# Reading mutations in a minibinder against an inhibitor I9 domain protein

The target is an inhibitor I9 domain-containing protein from Chloroflexota, possibly a single domain of it. Its binding site spans a set of strands, their neighboring loops and an arginine-bearing helical region.

Target sequence: MNRKVAQDSAAANGVKPPFVNVLLKVKRPAPEELTHHSRKERYQLLRANAEAQREQLQQWIATHNLSDEVRSVSPATGFNMLFVECTPHAAQALLQAPGVIDVMPVDQVD

The binder has 86 residues and meets this site with two helices.

Starting sequence: MTAYWRKLTKRWLRKYIAELASKIKEYEAGVKVVAARIKKNAGKQSKKEAKEDADELFRLKVRLMPSEDRYFDARESLEQLEAMDQ

Folding the sequences together gives this model.
Amino acid sequence: MNRKVAQDSAAANGVKPPFVNVLLKVKRPAPEELTHHSRKERYQLLRANAEAQREQLQQWIATHNLSDEVRSVSPATGFNMLFVECTPHAAQALLQAPGVIDVMPVDQVD
Amino acid sequence: MTAYWRKLTKRWLRKYIAELASKIKEYEAGVKVVAARIKKNAGKQSKKEAKEDADELFRLKVRLMPSEDRYFDARESLEQLEAMDQ
Repeated sequence: MNRKVAQDSAAANGVKPPFVNVLLKVKRPAPEELTHHSRKERYQLLRANAEAQREQLQQWIATHNLSDEVRSVSPATGFNMLFVECTPHAAQALLQAPGVIDVMPVDQVD
Repeated sequence: MTAYWRKLTKRWLRKYIAELASKIKEYEAGVKVVAARIKKNAGKQSKKEAKEDADELFRLKVRLMPSEDRYFDARESLEQLEAMDQ
């Protein structure tokens, strides 16, 4: 049996789908939910929300059979932004995930 | 998580931090201008004029607060990624 070449052909006709990098914007608490809190309390609430959104996304990816198409999901930054390395198909599908507001290509990817 | 991902994320974070710093400077300058106007005009304004200044100051501060929160979070994130490289 052909070793590496046959395995690659079975997976993608010898050409693997390119992985792209996208920036996901996810839901965050409204400012009105935060205005009566100290800076430390706001940070904690925003951090907890960001982790919850990331966890929800990872669960959604798994339940929608996208695990092989999503290589990585970064820790959240800006309290509502995730960097995701995935196929173009997964990037399109991620628009349907709960909590995802937008999926944008990352400029100047090497 | 790969070095490739870390490199791209750090690059984006540096750009984002710079943009936030610029916005924060802009909002802080605006707050300073409006606060100085309120002080200069104290006791000389109609109720409507005083409310307009107070509303403008509030709007600037509401923009400043989340920009500051995002700035410090992004800086912490970048610091963590830089530590992972060495």

All structures and binding effects here are computed, and none of these binders has been made or tested. Each variant carries mutations in the binder and is compared with the baseline, the best design so far.

## 1. Leu8→Met

Leu8, in helix 1, grazes target Asn21 and Gln108. Is it correct to say that Leu8→Met outperforms the baseline?

No, it is predicted to underperform. The variant cannot be placed reliably on the target, so contacts offer no explanation.

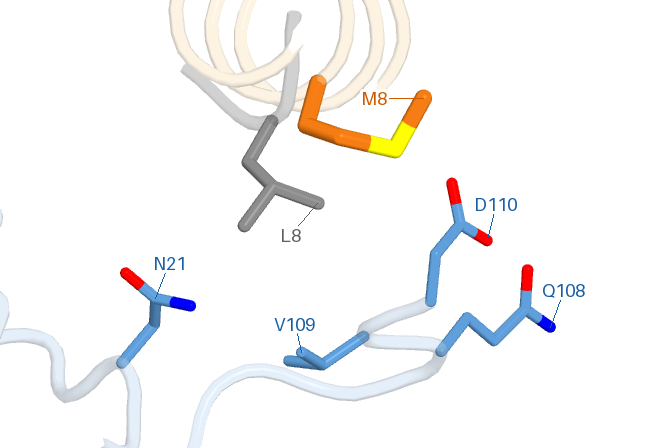
Leu8→Met laid onto the earlier design's pose, with the old side chain gray, the new one orange, and target Asn21, Gln108, Val109 and Asp110 blue. Only one of the repeated predictions is pictured each time, with dashes for its possible hydrogen bonds; the discussion ignores those that don't recur across predictions.

## 2. Ser77→Leu

Ser77, in helix 2, lightly brushes target Ala76 and Thr77. Would you agree that Ser77→Leu makes a better binder?

No, predicted binding is worse. No dependable complex emerges, and hydrophobicity alone seems insufficient here.

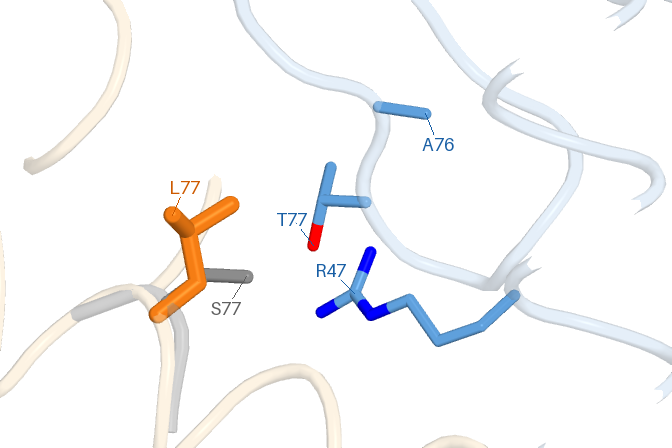
Ser77→Leu laid onto the earlier design's pose, near target Arg47, Ala76 and Thr77.

## 3. Thr9→Asn

Thr9, in helix 1, rests against Phe83 on a target strand. Which binds more tightly, the Thr9→Asn variant or the baseline?

The variant is predicted to, and it becomes the baseline. Asn9 touches target Met81 as well as Phe83, and the binder shifts. Its Leu8 now meets target Phe83, while its Leu13 and Tyr16 reach target Phe79.

Binder Met65 leaves target Arg42, and binder Asp69 loses its salt bridges to target Arg39 and Arg42. The added packing along helix 1 may outweigh those losses.

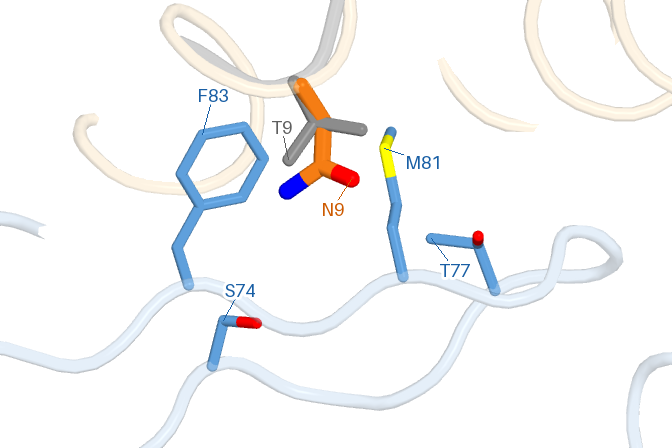
Thr9→Asn with the old binder laid onto the new pose, near target Ser74, Thr77, Met81 and Phe83.

## 4. Leu8→Ile

Leu8 now lies against target Phe83. Does Leu8→Ile make the binder less sticky?

Yes, far less sticky in the prediction, with no trustworthy placement. Isoleucine branches next to the backbone, so shape or helix preference may matter here.

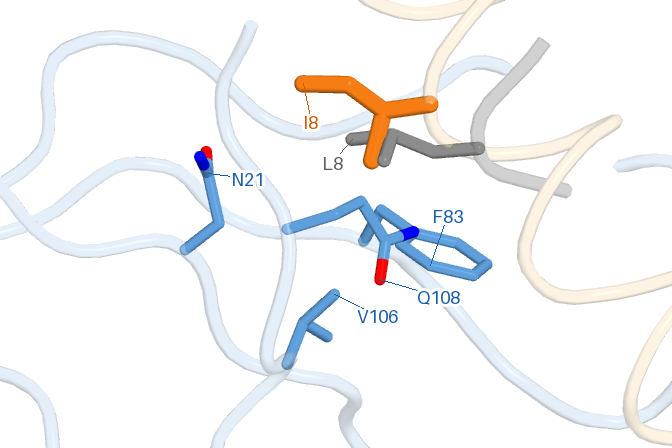
Leu8→Ile beside target Asn21, Phe83, Val106 and Gln108.

## 5. Asn9→Leu

Asn9 contacts target Met81 and Phe83. Is it fair to say that Asn9→Leu outperforms the baseline?

No, it is predicted to fall far short, and its bound position is uncertain. Despite its hydrophobic neighbors, this position may prefer a compact polar side chain.

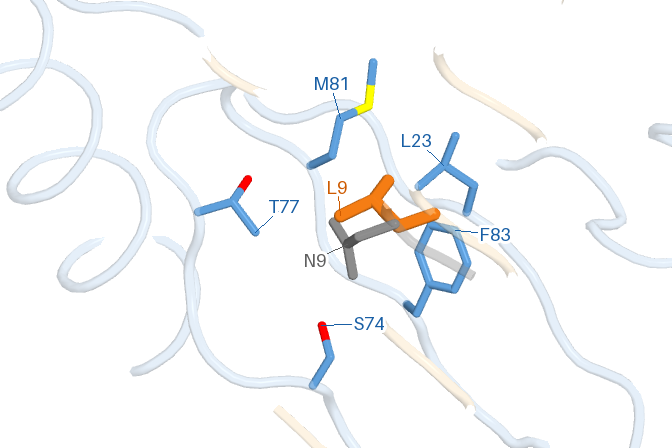
Asn9→Leu among target Leu23, Ser74, Thr77, Met81 and Phe83.

## 6. Met1→Arg

Met1, in the binder's opening loop, makes no lasting target contact. Do you agree that Met1→Arg improves binding?

No, computed binding is far worse, with no reliable arrangement of the complex. The contacts do not explain this loss.

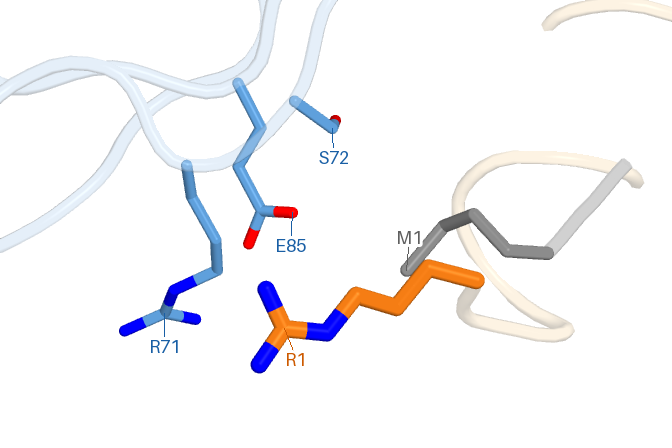
Met1→Arg with target Arg71, Ser72 and Glu85.

## 7. Asn9→Tyr

Asn9 still sits against target Met81 and Phe83. Between Asn9→Tyr and the baseline, which binds more tightly?

The baseline does in the prediction, and the variant has no clear placement. Like leucine, tyrosine may be too bulky or hydrophobic here.

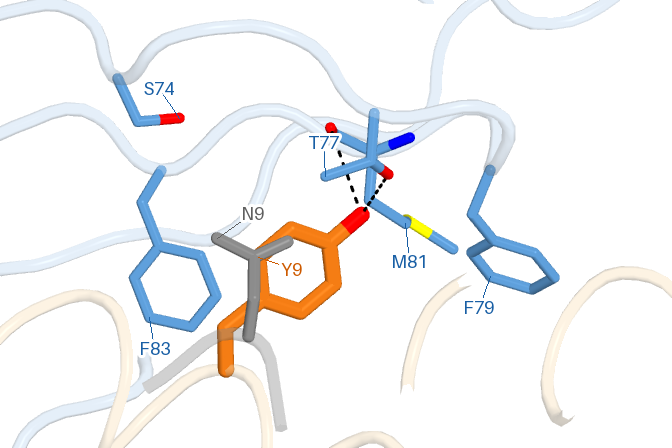
Asn9→Tyr near target Ser74, Thr77, Phe79, Met81 and Phe83.

## 8. Trp5→Ala and Ser77→Tyr

Trp5, in helix 1, covers target Asn21, Ser74, Pro75, Phe83, Val84 and Glu85. Binder Ser77 hydrogen-bonds to target Thr77 and touches Gly78. With Trp5→Ala and Ser77→Tyr, does the binder become less sticky?

No, it is predicted to become far stickier, and both mutations enter the baseline. The binder shifts, with Ala5 against target Glu85 and Tyr77 across target Pro75, Thr77, Phe79 and Phe83. Binder Thr2 gains hydrogen bonds to target Glu85, and binder Leu8 trades target Phe83 for Asn21. Binder Asp73 loses salt bridges to target Arg28 and Arg42.

Tyrosine covers some of the surface that tryptophan vacates, so the mutations may cooperate. Neither can be credited alone.

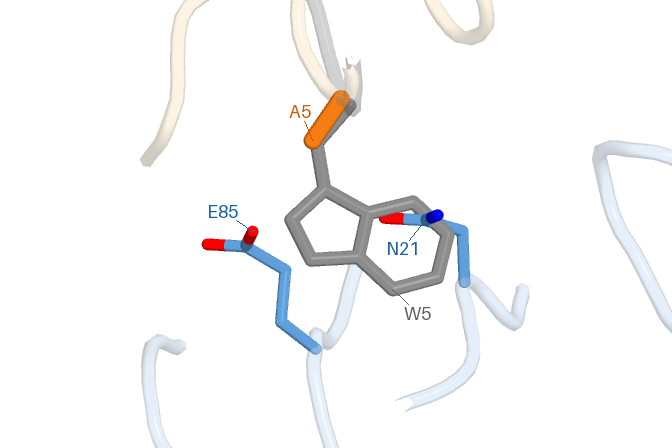
Trp5→Ala with the old binder laid onto the new pose, beside target Asn21 and Glu85.

## 9. Trp12→Phe

Trp12, in helix 1, nestles against target Leu23, Met81, Phe83 and Val106. Is it correct that Trp12→Phe outperforms the baseline?

No, predicted performance is on par, and Trp12 stays. Phenylalanine loses target Val106 but keeps the others, suggesting that a smaller ring covers the essential patch.

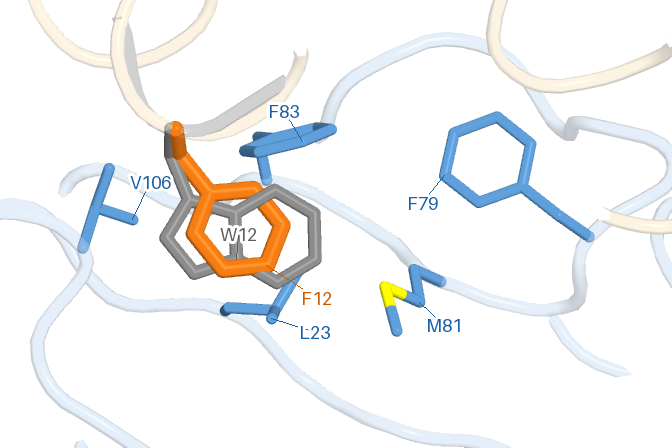
Trp12→Phe among target Leu23, Phe79, Met81, Phe83 and Val106.

## 10. Leu13→Phe and Asp69→Gln

Leu13, in helix 1, meets target Phe79 and Phe83. Asp69, in helix 2, forms a salt bridge with target Arg42 and touches Leu46. Would you agree that Leu13→Phe with Asp69→Gln binds better?

No, modelled binding is far worse, without a dependable complex. Crowding by the larger ring, loss of the charge pair, or both could be responsible.

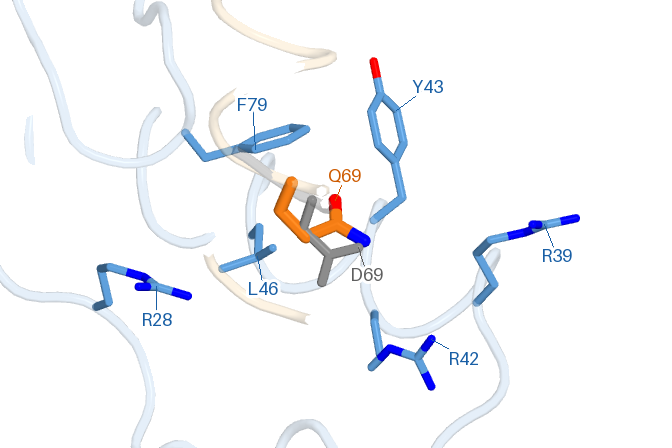
Asp69→Gln near target Arg28, Arg39, Arg42, Tyr43, Leu46 and Phe79.

## 11. Leu13→Phe and Arg70→Leu

Leu13 again starts against target Phe79 and Phe83. Arg70, in helix 2, touches target Phe79 and the like-charged Arg28, and hydrogen-bonds to target Asn80. Which binds more tightly, Leu13→Phe with Arg70→Leu or the baseline?

The baseline does, by a wide predicted margin, and the variant's placement is unresolved. Leu13→Phe is a suspect because the previous variant shares it, but it is not tested alone.

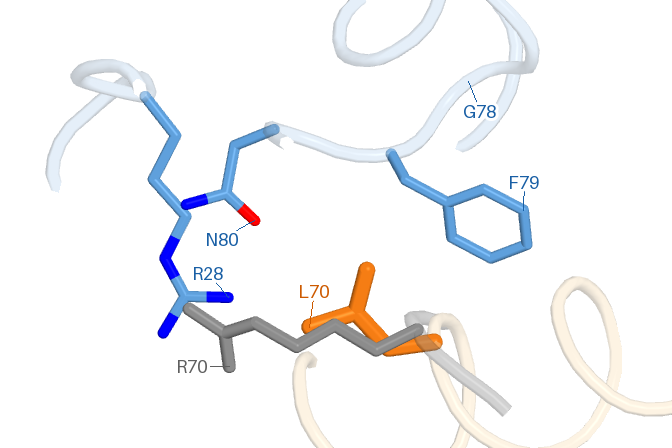
Arg70→Leu beside target Arg28, Gly78, Phe79 and Asn80.

## 12. Thr2→Pro and Asp73→Glu

Thr2, in the opening loop, touches target Arg71 and hydrogen-bonds to Glu85, partly through backbone. Asp73, in helix 2, contacts target Tyr43, Gly78 and Phe79. Do Thr2→Pro and Asp73→Glu make the binder less sticky?

Yes, it is predicted to be less sticky. Glu73 keeps the same partners, but Pro2 only skims target Glu85. Binder Ala5, Trp12 and Glu76 lose packing against target Glu85, Val106 and Tyr43, respectively. Proline lacks both a hydroxyl and a backbone NH, so lost hydrogen bonding is a plausible cause.

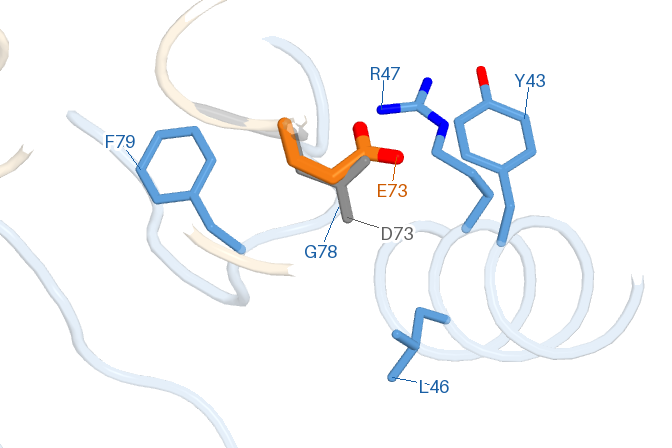
Asp73→Glu near target Tyr43, Leu46, Arg47, Gly78 and Phe79.

## 13. Tyr4→Phe

Tyr4, in helix 1, only just reaches target Asn21. Is it fair to say that Tyr4→Phe outperforms the baseline?

No, they are on par in the prediction, so Tyr4 stays. Phe4 makes the same glancing contact, suggesting that the hydroxyl adds little.

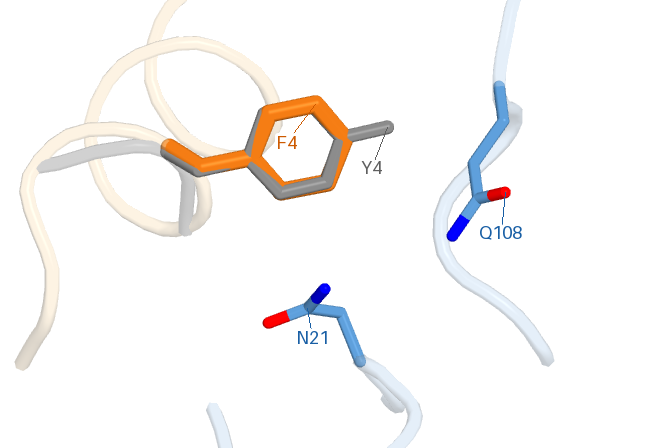
Tyr4→Phe with target Asn21 and Gln108.

## 14. Leu8→Lys

Leu8 now leans on target Asn21 and Asp107. Do you agree that Leu8→Lys makes a better binder?

No, it is predicted to bind far worse. Lys8 merely brushes target Asn21, Val106, Asp107 and Asp110, forming no salt bridge, and binder Arg70 stops packing against target Arg28. Together with methionine and isoleucine, this suggests a preference for leucine's particular shape.

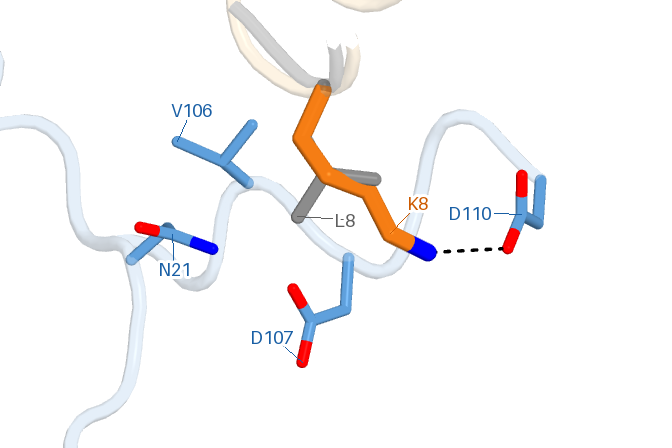
Leu8→Lys near target Asn21, Val106, Asp107 and Asp110.

## 15. Pro66→Asp

Pro66, in helix 2, rests on target Pro31. Comparing Pro66→Asp with the baseline, which binds more tightly?

The variant is predicted to, and Asp66 is carried forward. It keeps target Pro31 and adds a salt bridge to Arg28. Binder Phe58 and Val62 reach target Thr35 and Glu32, respectively, and binder Arg70 hydrogen-bonds to the backbone of target Phe79. Binder Asp69, Arg70 and Asp73 lose packing against target Leu46, Arg28 and Phe79, respectively.

The charge pair probably helps, and removing a proline may also relax the helix.

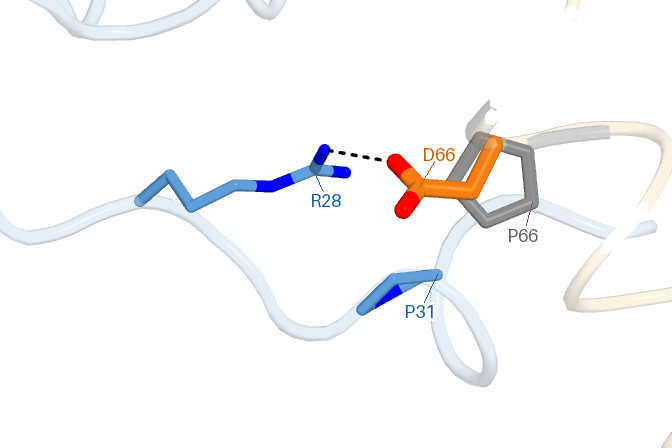
Pro66→Asp beside target Arg28 and Pro31.

## 16. Asp73→Glu

Asp73 now forms a salt bridge with target Arg39 and touches Tyr43 and Gly78. Does Asp73→Glu alone make the binder less sticky?

No, it is modelled as about equally sticky, and Asp73 stays. Glu73 pairs with target Arg47 instead, adds contact with Phe79 and hydrogen-bonds to the Gly78 backbone. Binder Arg70 again leans on target Arg28.

The exchange appears to balance out. This points toward Thr2→Pro as the liability in variant 12, although the baseline has since changed.

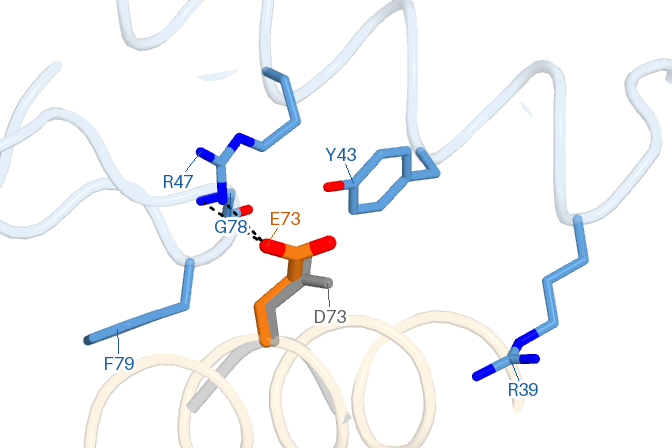
Asp73→Glu among target Arg39, Tyr43, Arg47, Gly78 and Phe79.

## 17. Arg11→Met

Arg11, in helix 1, lies against target Val109. Is it correct to say that Arg11→Met outperforms the baseline?

No, computed performance is on par, so Arg11 stays. Met11 has no persistent target contact, suggesting that this interaction contributes little.

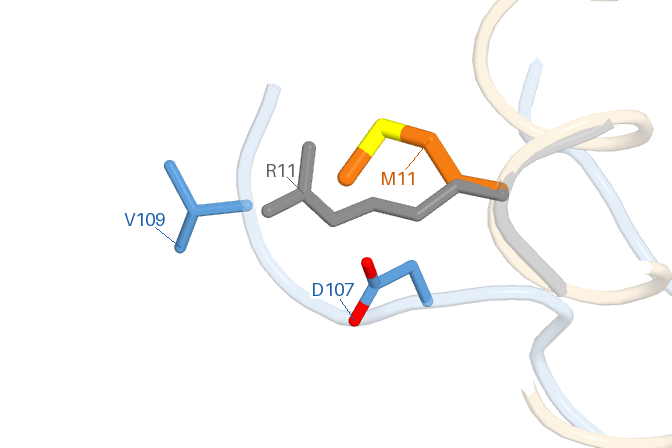
Arg11→Met with target Asp107 and Val109.

## 18. Tyr4→Glu and Asp73→Glu

Tyr4 grazes target Asn21 and Gln108, while binder Asp73 pairs with target Arg39 and touches Tyr43 and Gly78. Would you agree that Tyr4→Glu with Asp73→Glu binds better?

No, predicted binding is about equal, and neither mutation is kept. Glu4 makes no lasting contact. Glu73 again pairs with target Arg47 and adds Phe79, while binder Arg70 meets target Arg28. Both positions seem to tolerate these substitutions.

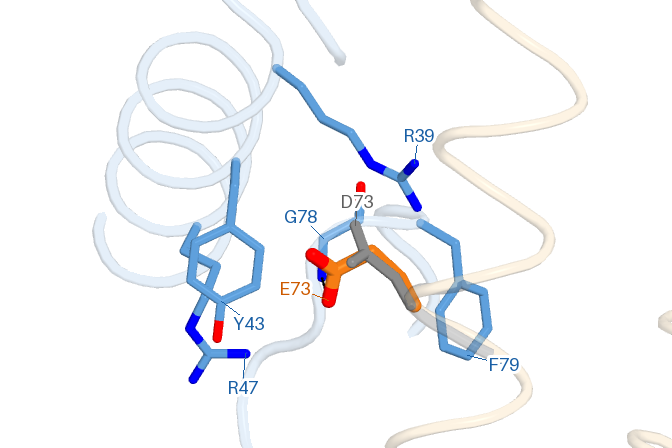
Asp73→Glu near target Arg39, Tyr43, Arg47, Gly78 and Phe79.

## What this target wants from a binder

The best design overall is variant 15, carrying Trp5→Ala, Thr9→Asn, Pro66→Asp and Ser77→Tyr. It is predicted to bind far better than the start, through a confidently modelled interface.

Final sequence: MTAYARKLNKRWLRKYIAELASKIKEYEAGVKVVAARIKKNAGKQSKKEAKEDADELFRLKVRLMDSEDRYFDAREYLEQLEAMDQ

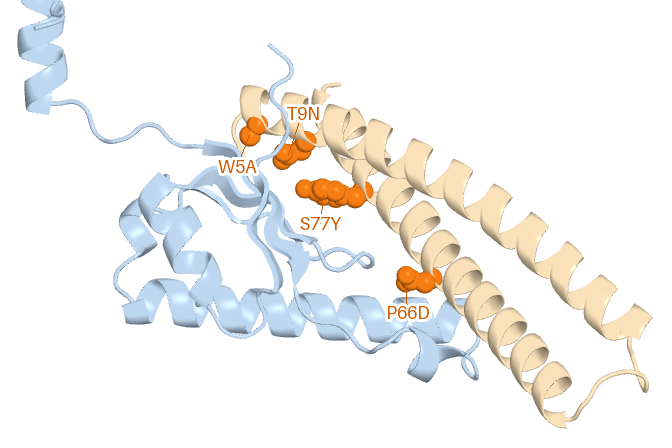
The final complex, with the target pale blue, the binder pale orange and the side chains that differ from the start shown as orange spheres.

The predictions favor covering the target's hydrophobic patch of Leu23, Phe79, Met81 and Phe83. Binder helix 1 does this with a compact, polar Asn9, an aromatic ring at position 12, Leu13 and Tyr16. Tyr77 joins from helix 2, favored in combination with a small Ala5. At the edge, binder Leu8 fits against target Asn21, Gln108 and Val109, and binder Thr2 hydrogen-bonds to target Glu85.

Along helix 2, the predictions favor acidic side chains facing the target's arginines. Binder Asp66 pairs with target Arg28, and binder Asp69 with target Arg39 and Arg42, while position 73 accepts aspartate or glutamate. Binder positions 4 and 11 tolerate the replacements tried.

The predictions argue against methionine, isoleucine or lysine at binder position 8, leucine or tyrosine at 9, arginine at 1 and, in the starting design, leucine at 77. Proline at 2, phenylalanine at 13, glutamine at 69 and leucine at 70 also deserve caution, though each appears only alongside another mutation.